Side-chain changes in a minibinder against ribosomal protein bS6

The starting design is a 65-residue helical minibinder, which sits with its first two helices against bacterial small ribosomal subunit protein bS6.

Target: MRQFEVTFIVDPVLSDDEIKSTAKNYTDLITNEGGVVVQLDEMGLRQLAYPVNKRNTGVYFGLEFQSEAGALIPKLELSMKRDERILIYLTVRLDKYGVKYNDDKRNGKIGKHKAKKEKSTSAEN

Starting design: MEYLRKLILAFEAKFGDEDNSPSPEFIEYAVNYVMSSGELEENLSEEEKKEARRKLEEFIREYLQ

The two are predicted to dock like this:
């Protein structure tokens, strides 16, 4: 199995339930296509480096998964491309270092936001 | 360049909450990470990829300072 990560940004004007449903749709897509979800990282609402579709913020997700089938990635990307709830997405293939980096991040060994998963760094938003 | 904007957003999503040093090693890793997209391989020429990499490195150095 090869390991991948898709970064995707969900439209921030959607309700909390719609945003959660959007993310679940893609974890389900992966498992339904024989992939294995390693981690869904809900990174929260963030400022965009540049506006996308007239939005200056977006709700960021990192979805790490394993797949053997070459058809999963094209299907995932086509679905996200056609999904108006997704502002932008990028799928990357992880090498051994990328896998370790993500594991270290989950274990709080990297960066200044080690407690971020308990509480957003933007306290109220 | 539309793909550069996707790369910048992906970089920010992955590394933006972290206090990373602008070391040459980290910058190389971060660039290689976002550039490991099959979409880039299919849609950009070698010259376009070189330009995207160069601009991405420049952005990351500035971002980390």
């Amino acid at each position: 199995m090869r390991q991948f990560e898709v970064t995707f940004i969900v439209d921030p004007v959607l309700s909390d339930d719609e945003i959660k449903s959007t993310a679940k749709n893609y974890t389900d897509l992966i498992t339904n296509e024989g992939g294995v979800v390693v981690q869904l990282d809900e990174m929260g609402l963030r400022q965009l480096a540049y506006p996308v579709n007239k939005r200056n913020t977006g709700v960021y997700f990192g979805l790490e998964f394993q797949s053997e089938a070459g058809a999963l990635i094209p299907k995932l990307e086509l679905s996200m491309k056609r999904d108006e709830r997704i502002l932008i997405y990028l799928t990357v293939r992880l090498d051994k270092y990328g896998v370790k980096y993500n594991d270290d991040k989950r274990n709080g060994k990297i960066g200044k936001h080690k407690a971020k998963k308990e509480k957003s760094t933007s306290a109220e938003n | 360049m539309e793909y550069l904007r996707k790369l910048i957003l992906a970089f920010e999503a992955k590394f933006g909450d972290e206090d990373n040093s602008p070391s040459p090693e980290f910058i190389e890793y971060a660039v290689n990470y976002v550039m490991s997209s099959g979409e880039l391989e299919e849609n950009l020429s070698e010259e376009e990829k070189k330009e995207a990499r160069r601009k991405l490195e420049e952005f990351i150095r500035e971002y980390l300072q």

Binder helix 1 runs along the target's L48, A49, Y50, I88 and L90, and its K14 forms a salt bridge with target E5. Helix 2 rests Y29 against target Y97, G98 and Y101, and Y33 against target V92 and L94. All structures and outcomes here are computed, with each effect coming from a comparison of predicted interfaces rather than a measurement.

1. With F to W at position 15, Y to W at 33, V to A at 34 and E to R at 39, predicted association deteriorates sharply. No reliable bound arrangement emerges. Binder F15 lies against target Y101, and binder Y33 hydrogen-bonds to target E5. Tryptophan may crowd either site and lacks tyrosine's hydroxyl, but no single change can be blamed.

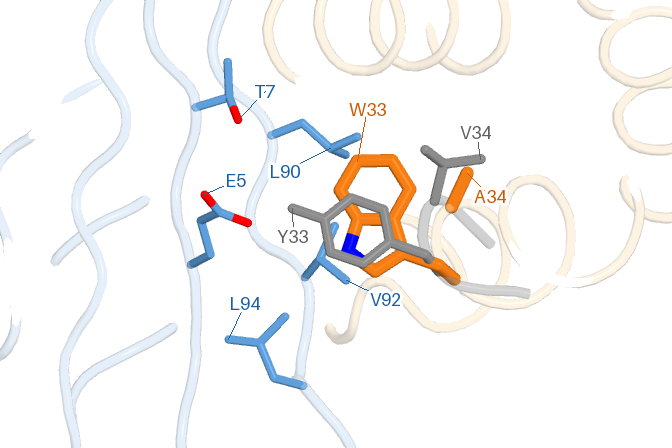
Y to W at 33 and V to A at 34 near target E5, V92 and L94, with old side chains gray, new ones orange and target residues blue. Here and below, any dashes link polar atoms that lie close in one sampled model; the text counts only contacts that most of the models share.

2. Under S to N at position 36, predicted binding is preserved. The loop serine only grazes target T91, V92 and R93, while asparagine hydrogen-bonds to the R93 backbone. The new bonds bring no clear gain, so the starting design remains the current lead.

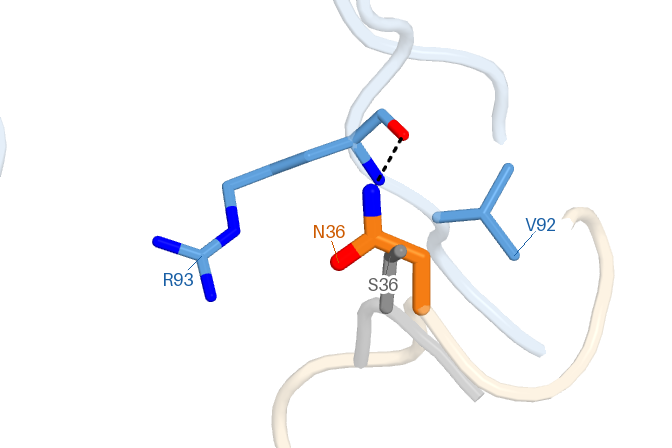
S to N at 36 beside target V92 and R93.

3. Once A to P at position 13 and F to H at 15 are introduced, the binder is expected to be much weaker. Its placement becomes uncertain. Binder A13 touches target Y60 and hydrogen-bonds through its backbone to target R46. Proline could distort this part of helix 1, and histidine offers target Y101 a more polar partner.

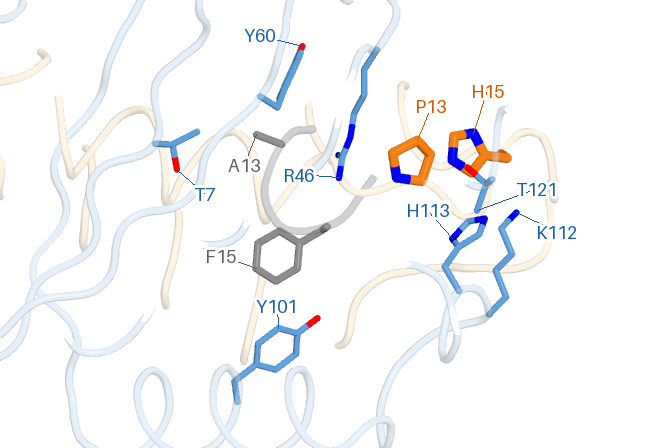
A to P at 13 and F to H at 15, overlaid on the earlier pose near target R46, Y60 and Y101.

4. As for R to L at position 5, A to I at 10, F to Y at 15 and E to L at 39, the variant is predicted to bind far more loosely. It has no dependable pose. Binder R5, A10 and F15 normally meet target Y50, L90 and Y101, respectively. Isoleucine may be too bulky at 10, though that is a guess.

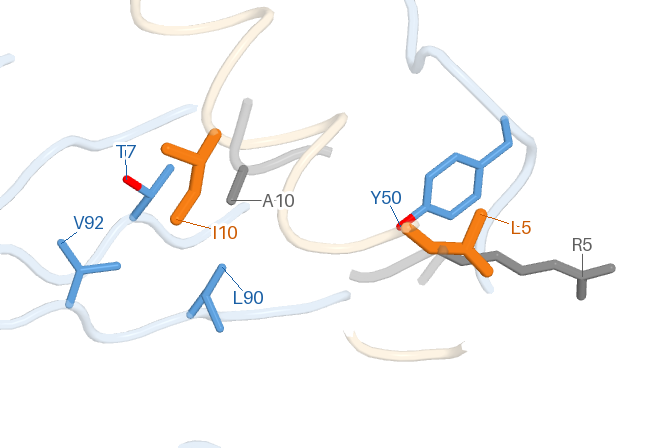
R to L at 5 and A to I at 10 near target Y50 and L90.

5. With R to I at position 5 and Y to F at 29, modelled association improves. Binder I5 makes less contact with target Y50 than arginine does, while F29 keeps the contacts with target Y97, G98 and Y101, suggesting the ring is what matters. Binder Y33 gains contact with target G98 and a hydrogen bond to N102, although binder E18 loses its salt bridge to target K105. The pair shares the credit and enters the current lead.

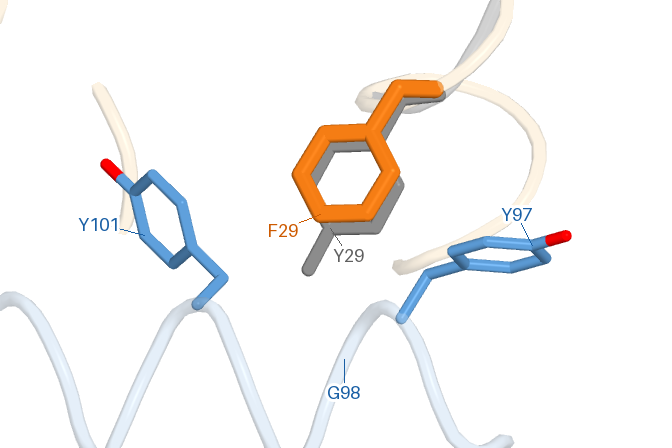
Y to F at 29 beside target Y97, G98 and Y101.

6. Under K to Q at position 14, predicted binding is severely impaired. The model cannot place the binder with confidence. The lysine pairs with target E5, lies along Y101, and hydrogen-bonds to N102 and, through its backbone, K105. Glutamine is shorter and neutral, so losing the salt bridge is a likely cause.

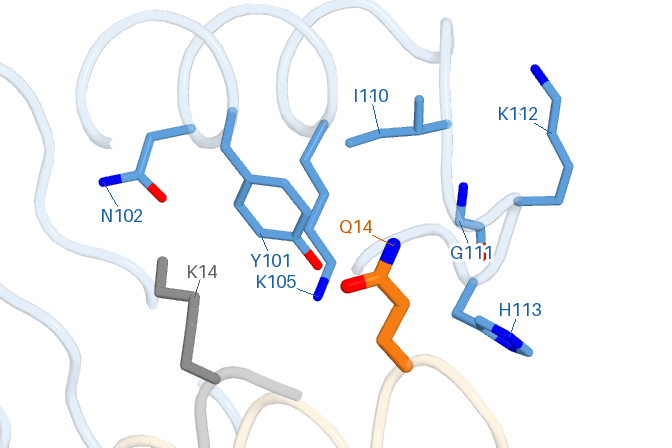
K to Q at 14, overlaid on the earlier pose near target Y101, N102 and K105.

7. Once I to R at position 5, K to R at 6, F to Y at 29 and L to F at 40 are introduced, the binder is predicted to be weaker. Binder R6 keeps the lysine's contacts with target I88 and Y89, and binder F40 gains contact with target L90. The other changes undo trial 5, and binder Y33 again lacks its contacts with target G98 and N102, which may explain the decline.

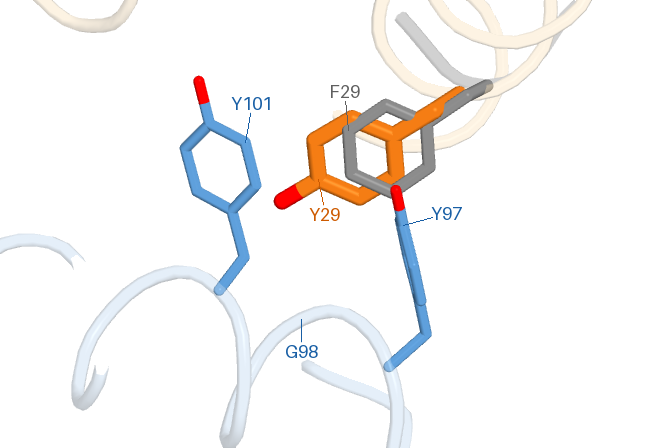
F to Y at 29 beside target Y97, G98 and Y101.

8. As for K to I at position 6, I to A at 8, F to V at 15 and E to Y at 18, the variant is expected to bind much more loosely. No trustworthy complex results. Smaller side chains at 8 and 15 would cover less of target Y50 and Y101. The polar contacts of binder K6 and E18, with the target's Y89 backbone and Y101, are also at stake.

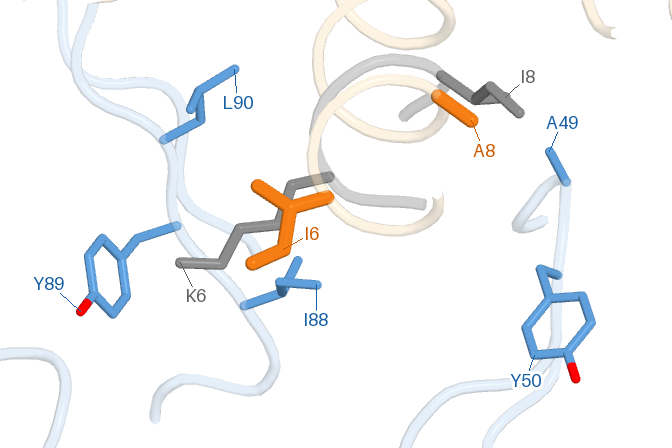
K to I at 6 and I to A at 8 near target Y50, I88 and L90.

9. With Y to D at position 33 and E to D at 39, predicted association deteriorates. Binder Y33 hydrogen-bonds to target E5 and N102 and covers V92, L94 and G98. Aspartate loses those bonds and hardly reaches that nonpolar patch. Position 39 stays negative beside target E77 either way, so 33 is the likelier cause.

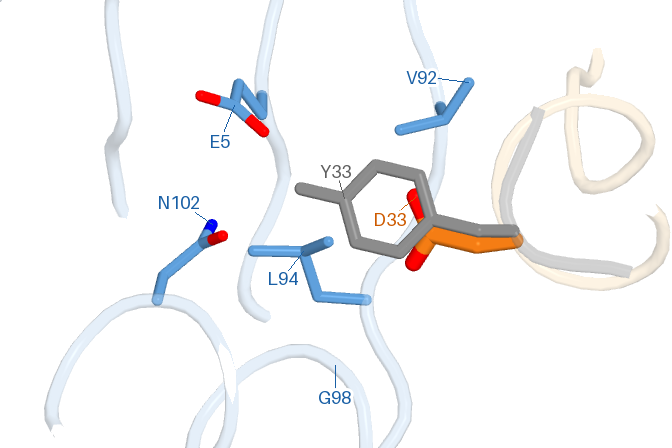
Y to D at 33 near target E5, V92, L94 and N102.

10. Under L to I at position 7, E to F at 12, F to Y at 15 and F to Y at 59, modelled binding is heavily impaired. The pose is unresolved. Binder positions 7, 12 and 59 only brush the target in the current lead, so their contacts explain little. Suspicion falls on the ring against target Y101, but 15 is not changed alone.

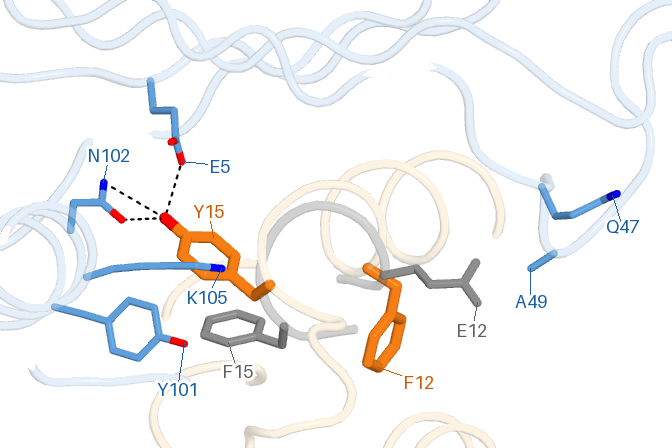
E to F at 12 and F to Y at 15 near target Q47, A49 and Y101.

11. Once L to W at position 7, I to L at 8, A to Y at 13 and E to F at 18 are introduced, the binder is predicted to be far weaker. It finds no convincing placement. Even little A13 already reaches target Y60, so tyrosine may not fit there. Phenylalanine at 18 also cannot keep the hydrogen bond to target Y101.

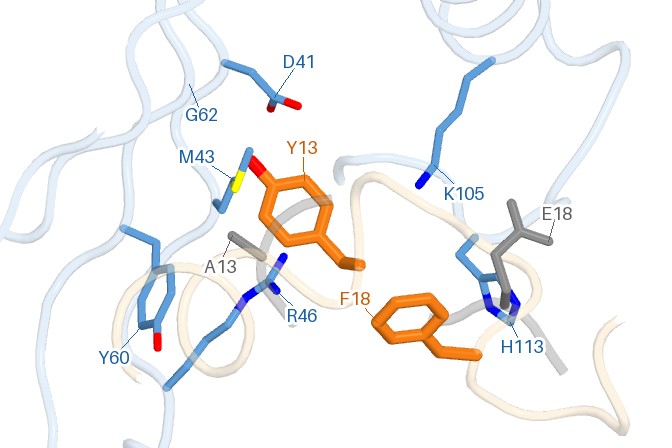
A to Y at 13 and E to F at 18, overlaid on the earlier pose near target R46, Y60 and K105.

12. As for K to I at position 6, E to V at 18, S to N at 36 and E to Q at 39, the variant is predicted to bind more tightly. Binder I6 gives up a hydrogen bond to the target's Y89 backbone but touches both I88 and L90. Binder V18 trades a bond to target Y101 for contact with I110, and binder N36 engages target R93 more fully. Glutamine at 39 removes a negative charge beside target E77 and hydrogen-bonds to the Y89 and T91 backbone. That suits an exposed strand next to an acid, though its share is not isolated. All four changes join the current lead.

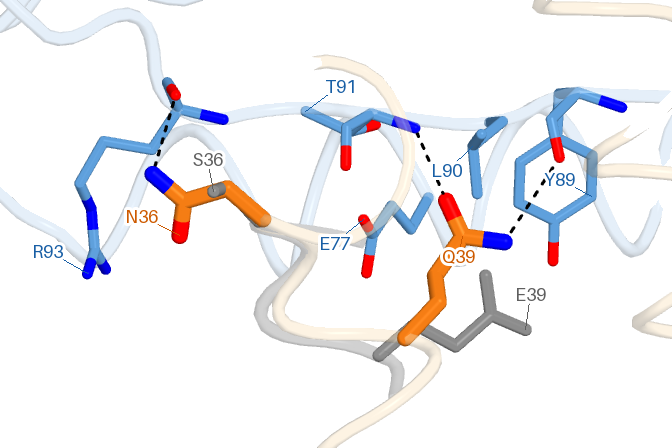
E to Q at 39 and S to N at 36 near target E77, Y89, T91 and R93.

13. With S to G at position 37, predicted association deteriorates greatly. The binder's position becomes unreliable. The serine hydrogen-bonds to the target's T91 backbone and touches V92. Glycine removes the hydroxyl and probably loosens the loop.

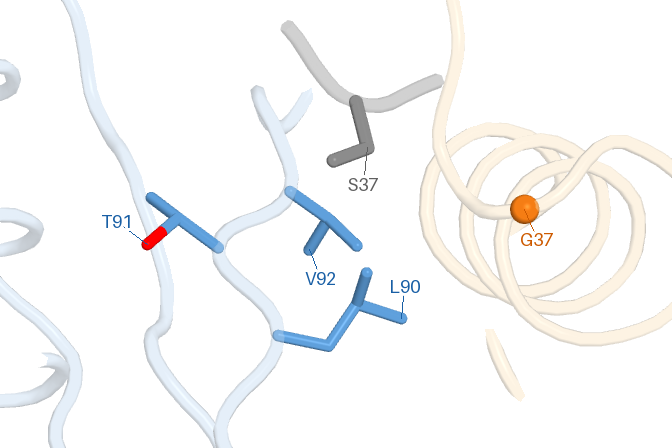
S to G at 37, overlaid on the earlier pose near target L90, T91 and V92.

14. Under E to Q at position 12 and K to P at 14, expected binding is badly impaired. No clear docking remains. Binder E12 bonds to target R46 through its backbone, which glutamine could also do. Proline removes the charge that pairs with target E5 and may bend the helix, so trial 6 points toward position 14.

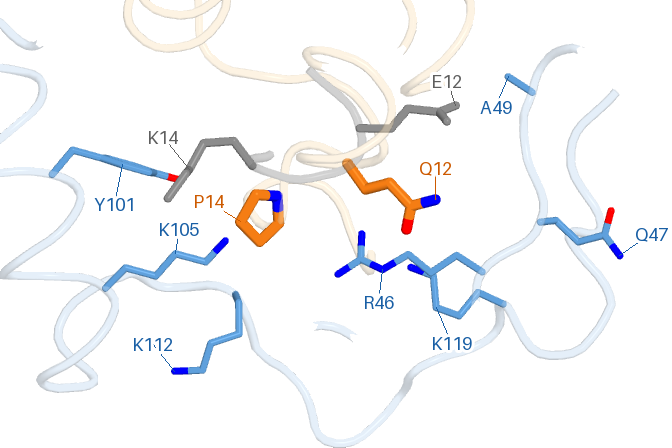
E to Q at 12 and K to P at 14, overlaid on the earlier pose near target R46, Y101 and K105.

15. Once I to L at position 6, A to L at 13, D to G at 19 and F to I at 29 are introduced, the modelled binder becomes much weaker. Its contacts cannot be read reliably. Leucine at 13 may crowd target M43 and Y60, and isoleucine at 29 takes the ring away from target Y97 and Y101. The current lead's contacts at 6, with target I88 and L90, and at 19, with target K112, could suffer too.

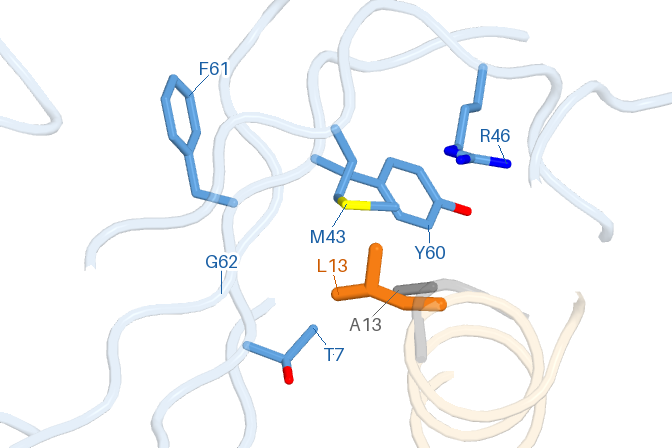
A to L at 13 near target M43, R46 and Y60.

16. As for L to I at position 9, the variant is predicted to bind more tightly. The leucine touches the target's I9, L48 and A49, whereas isoleucine settles against target Y60 and I88. The two are equal in size, so the gain presumably comes from the earlier branch fitting this hydrophobic patch better. The current lead takes this change.

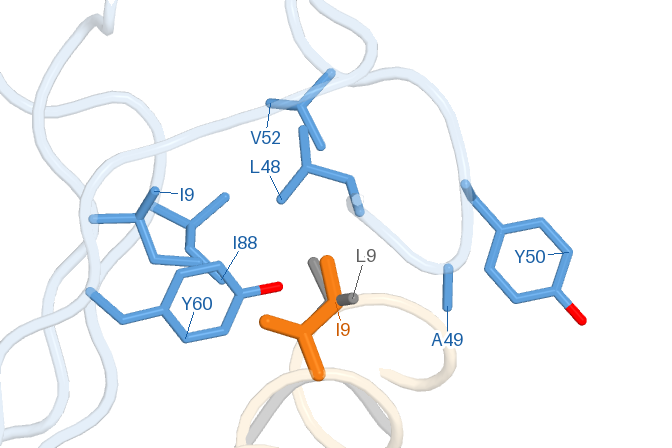
L to I at 9 among target I9, L48, Y60 and I88.

17. With S to G at position 37 and G to I at 38, predicted association deteriorates steeply. Binder I38 reaches target F4, I73, E77, T91 and R93, far more than the glycine does, and forms a backbone bond with T91. However, position 37 loses its own bond to T91, and binder Y33 and N36 lose bonds to target N102 and the R93 backbone. The added packing apparently cannot compensate.

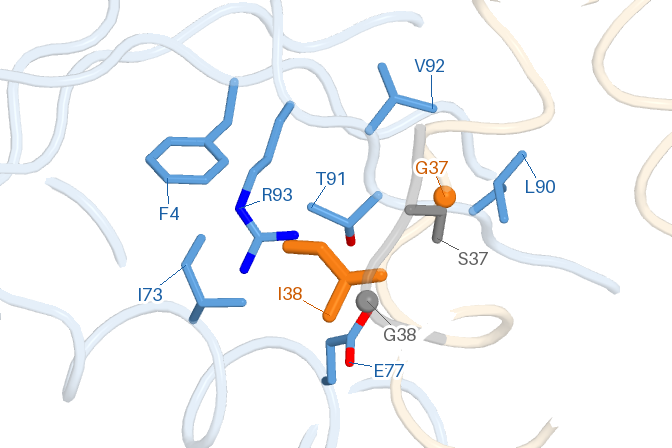
S to G at 37 and G to I at 38 near target F4, I73, T91 and R93.

18. Under S to G at position 37 alone, now with isoleucine at 9, predicted binding is again severely impaired. The pose is as uncertain as in trial 13, supporting a role for the serine's bond to the target's T91 backbone.

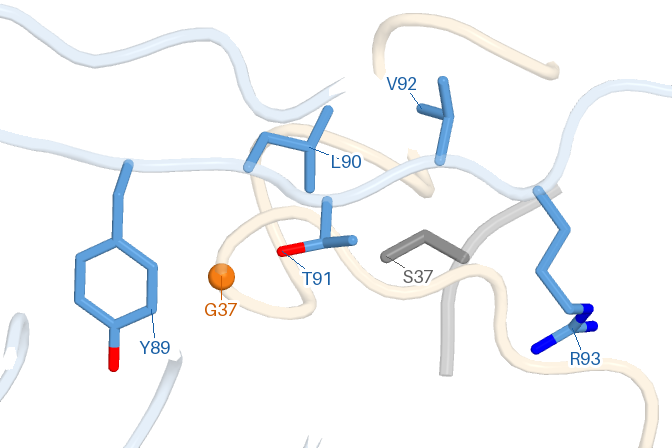
S to G at 37, overlaid on the earlier pose near target T91, V92 and R93.

19. Once E to Q at position 41 is introduced, the binder is predicted to be neither tighter nor weaker. The salt bridge to target R93 disappears, and glutamine finds no lasting partner, so that bridge seems dispensable. The current lead keeps E41.

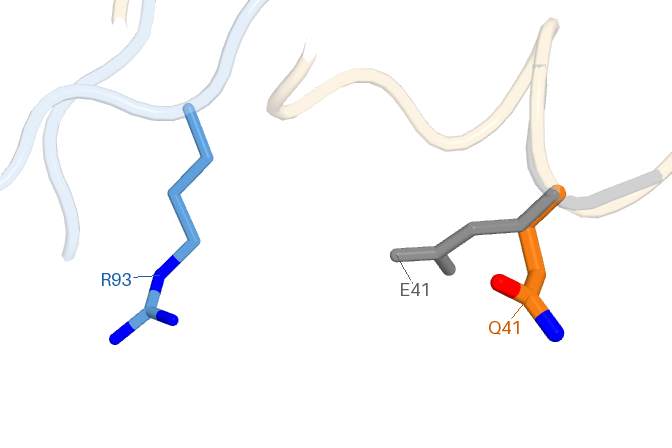
E to Q at 41 near target R93.

The best design is the one from trial 16, carrying the changes from trials 5, 12 and 16. Its modelled interface is confident, and it is predicted to bind far better than the start.

Final design: MEYLIILIIAFEAKFGDVDNSPSPEFIEFAVNYVMNSGQLEENLSEEEKKEARRKLEEFIREYLQ

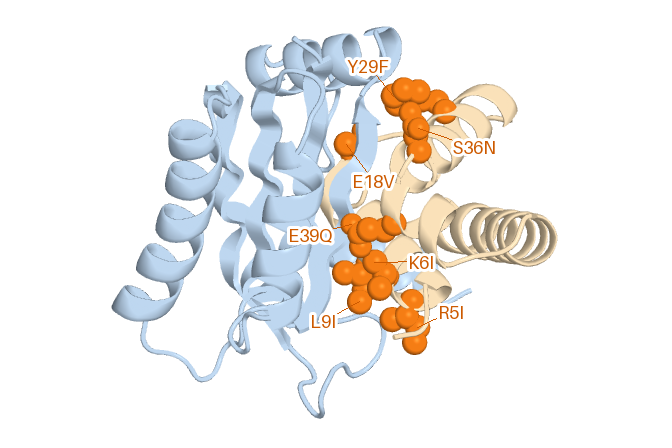
The final complex, with the target pale blue, the binder pale orange and side chains that differ from the start as orange spheres.

For this target, the predictions most clearly favor lysine at binder position 14 to pair with target E5, serine at 37 to bond to the target's T91 backbone, and isoleucine at 9 against target Y60 and I88. Evidence from combined changes also favors isoleucines at 5 and 6 on the target's Y50, I88 and L90 surface, phenylalanines at 15 and 29 against target Y101, and tyrosine at 33 to reach target E5 and N102. Valine at 18, asparagine at 36 and neutral glutamine at 39 are favored as part of one group.

The predictions argue against losing the charge at 14 or putting glycine at 37 and, less directly, against proline in helix 1, bulk at 13, or acids at 33 and 39. Extra hydrogen bonds or packing do not by themselves ensure tighter predicted binding.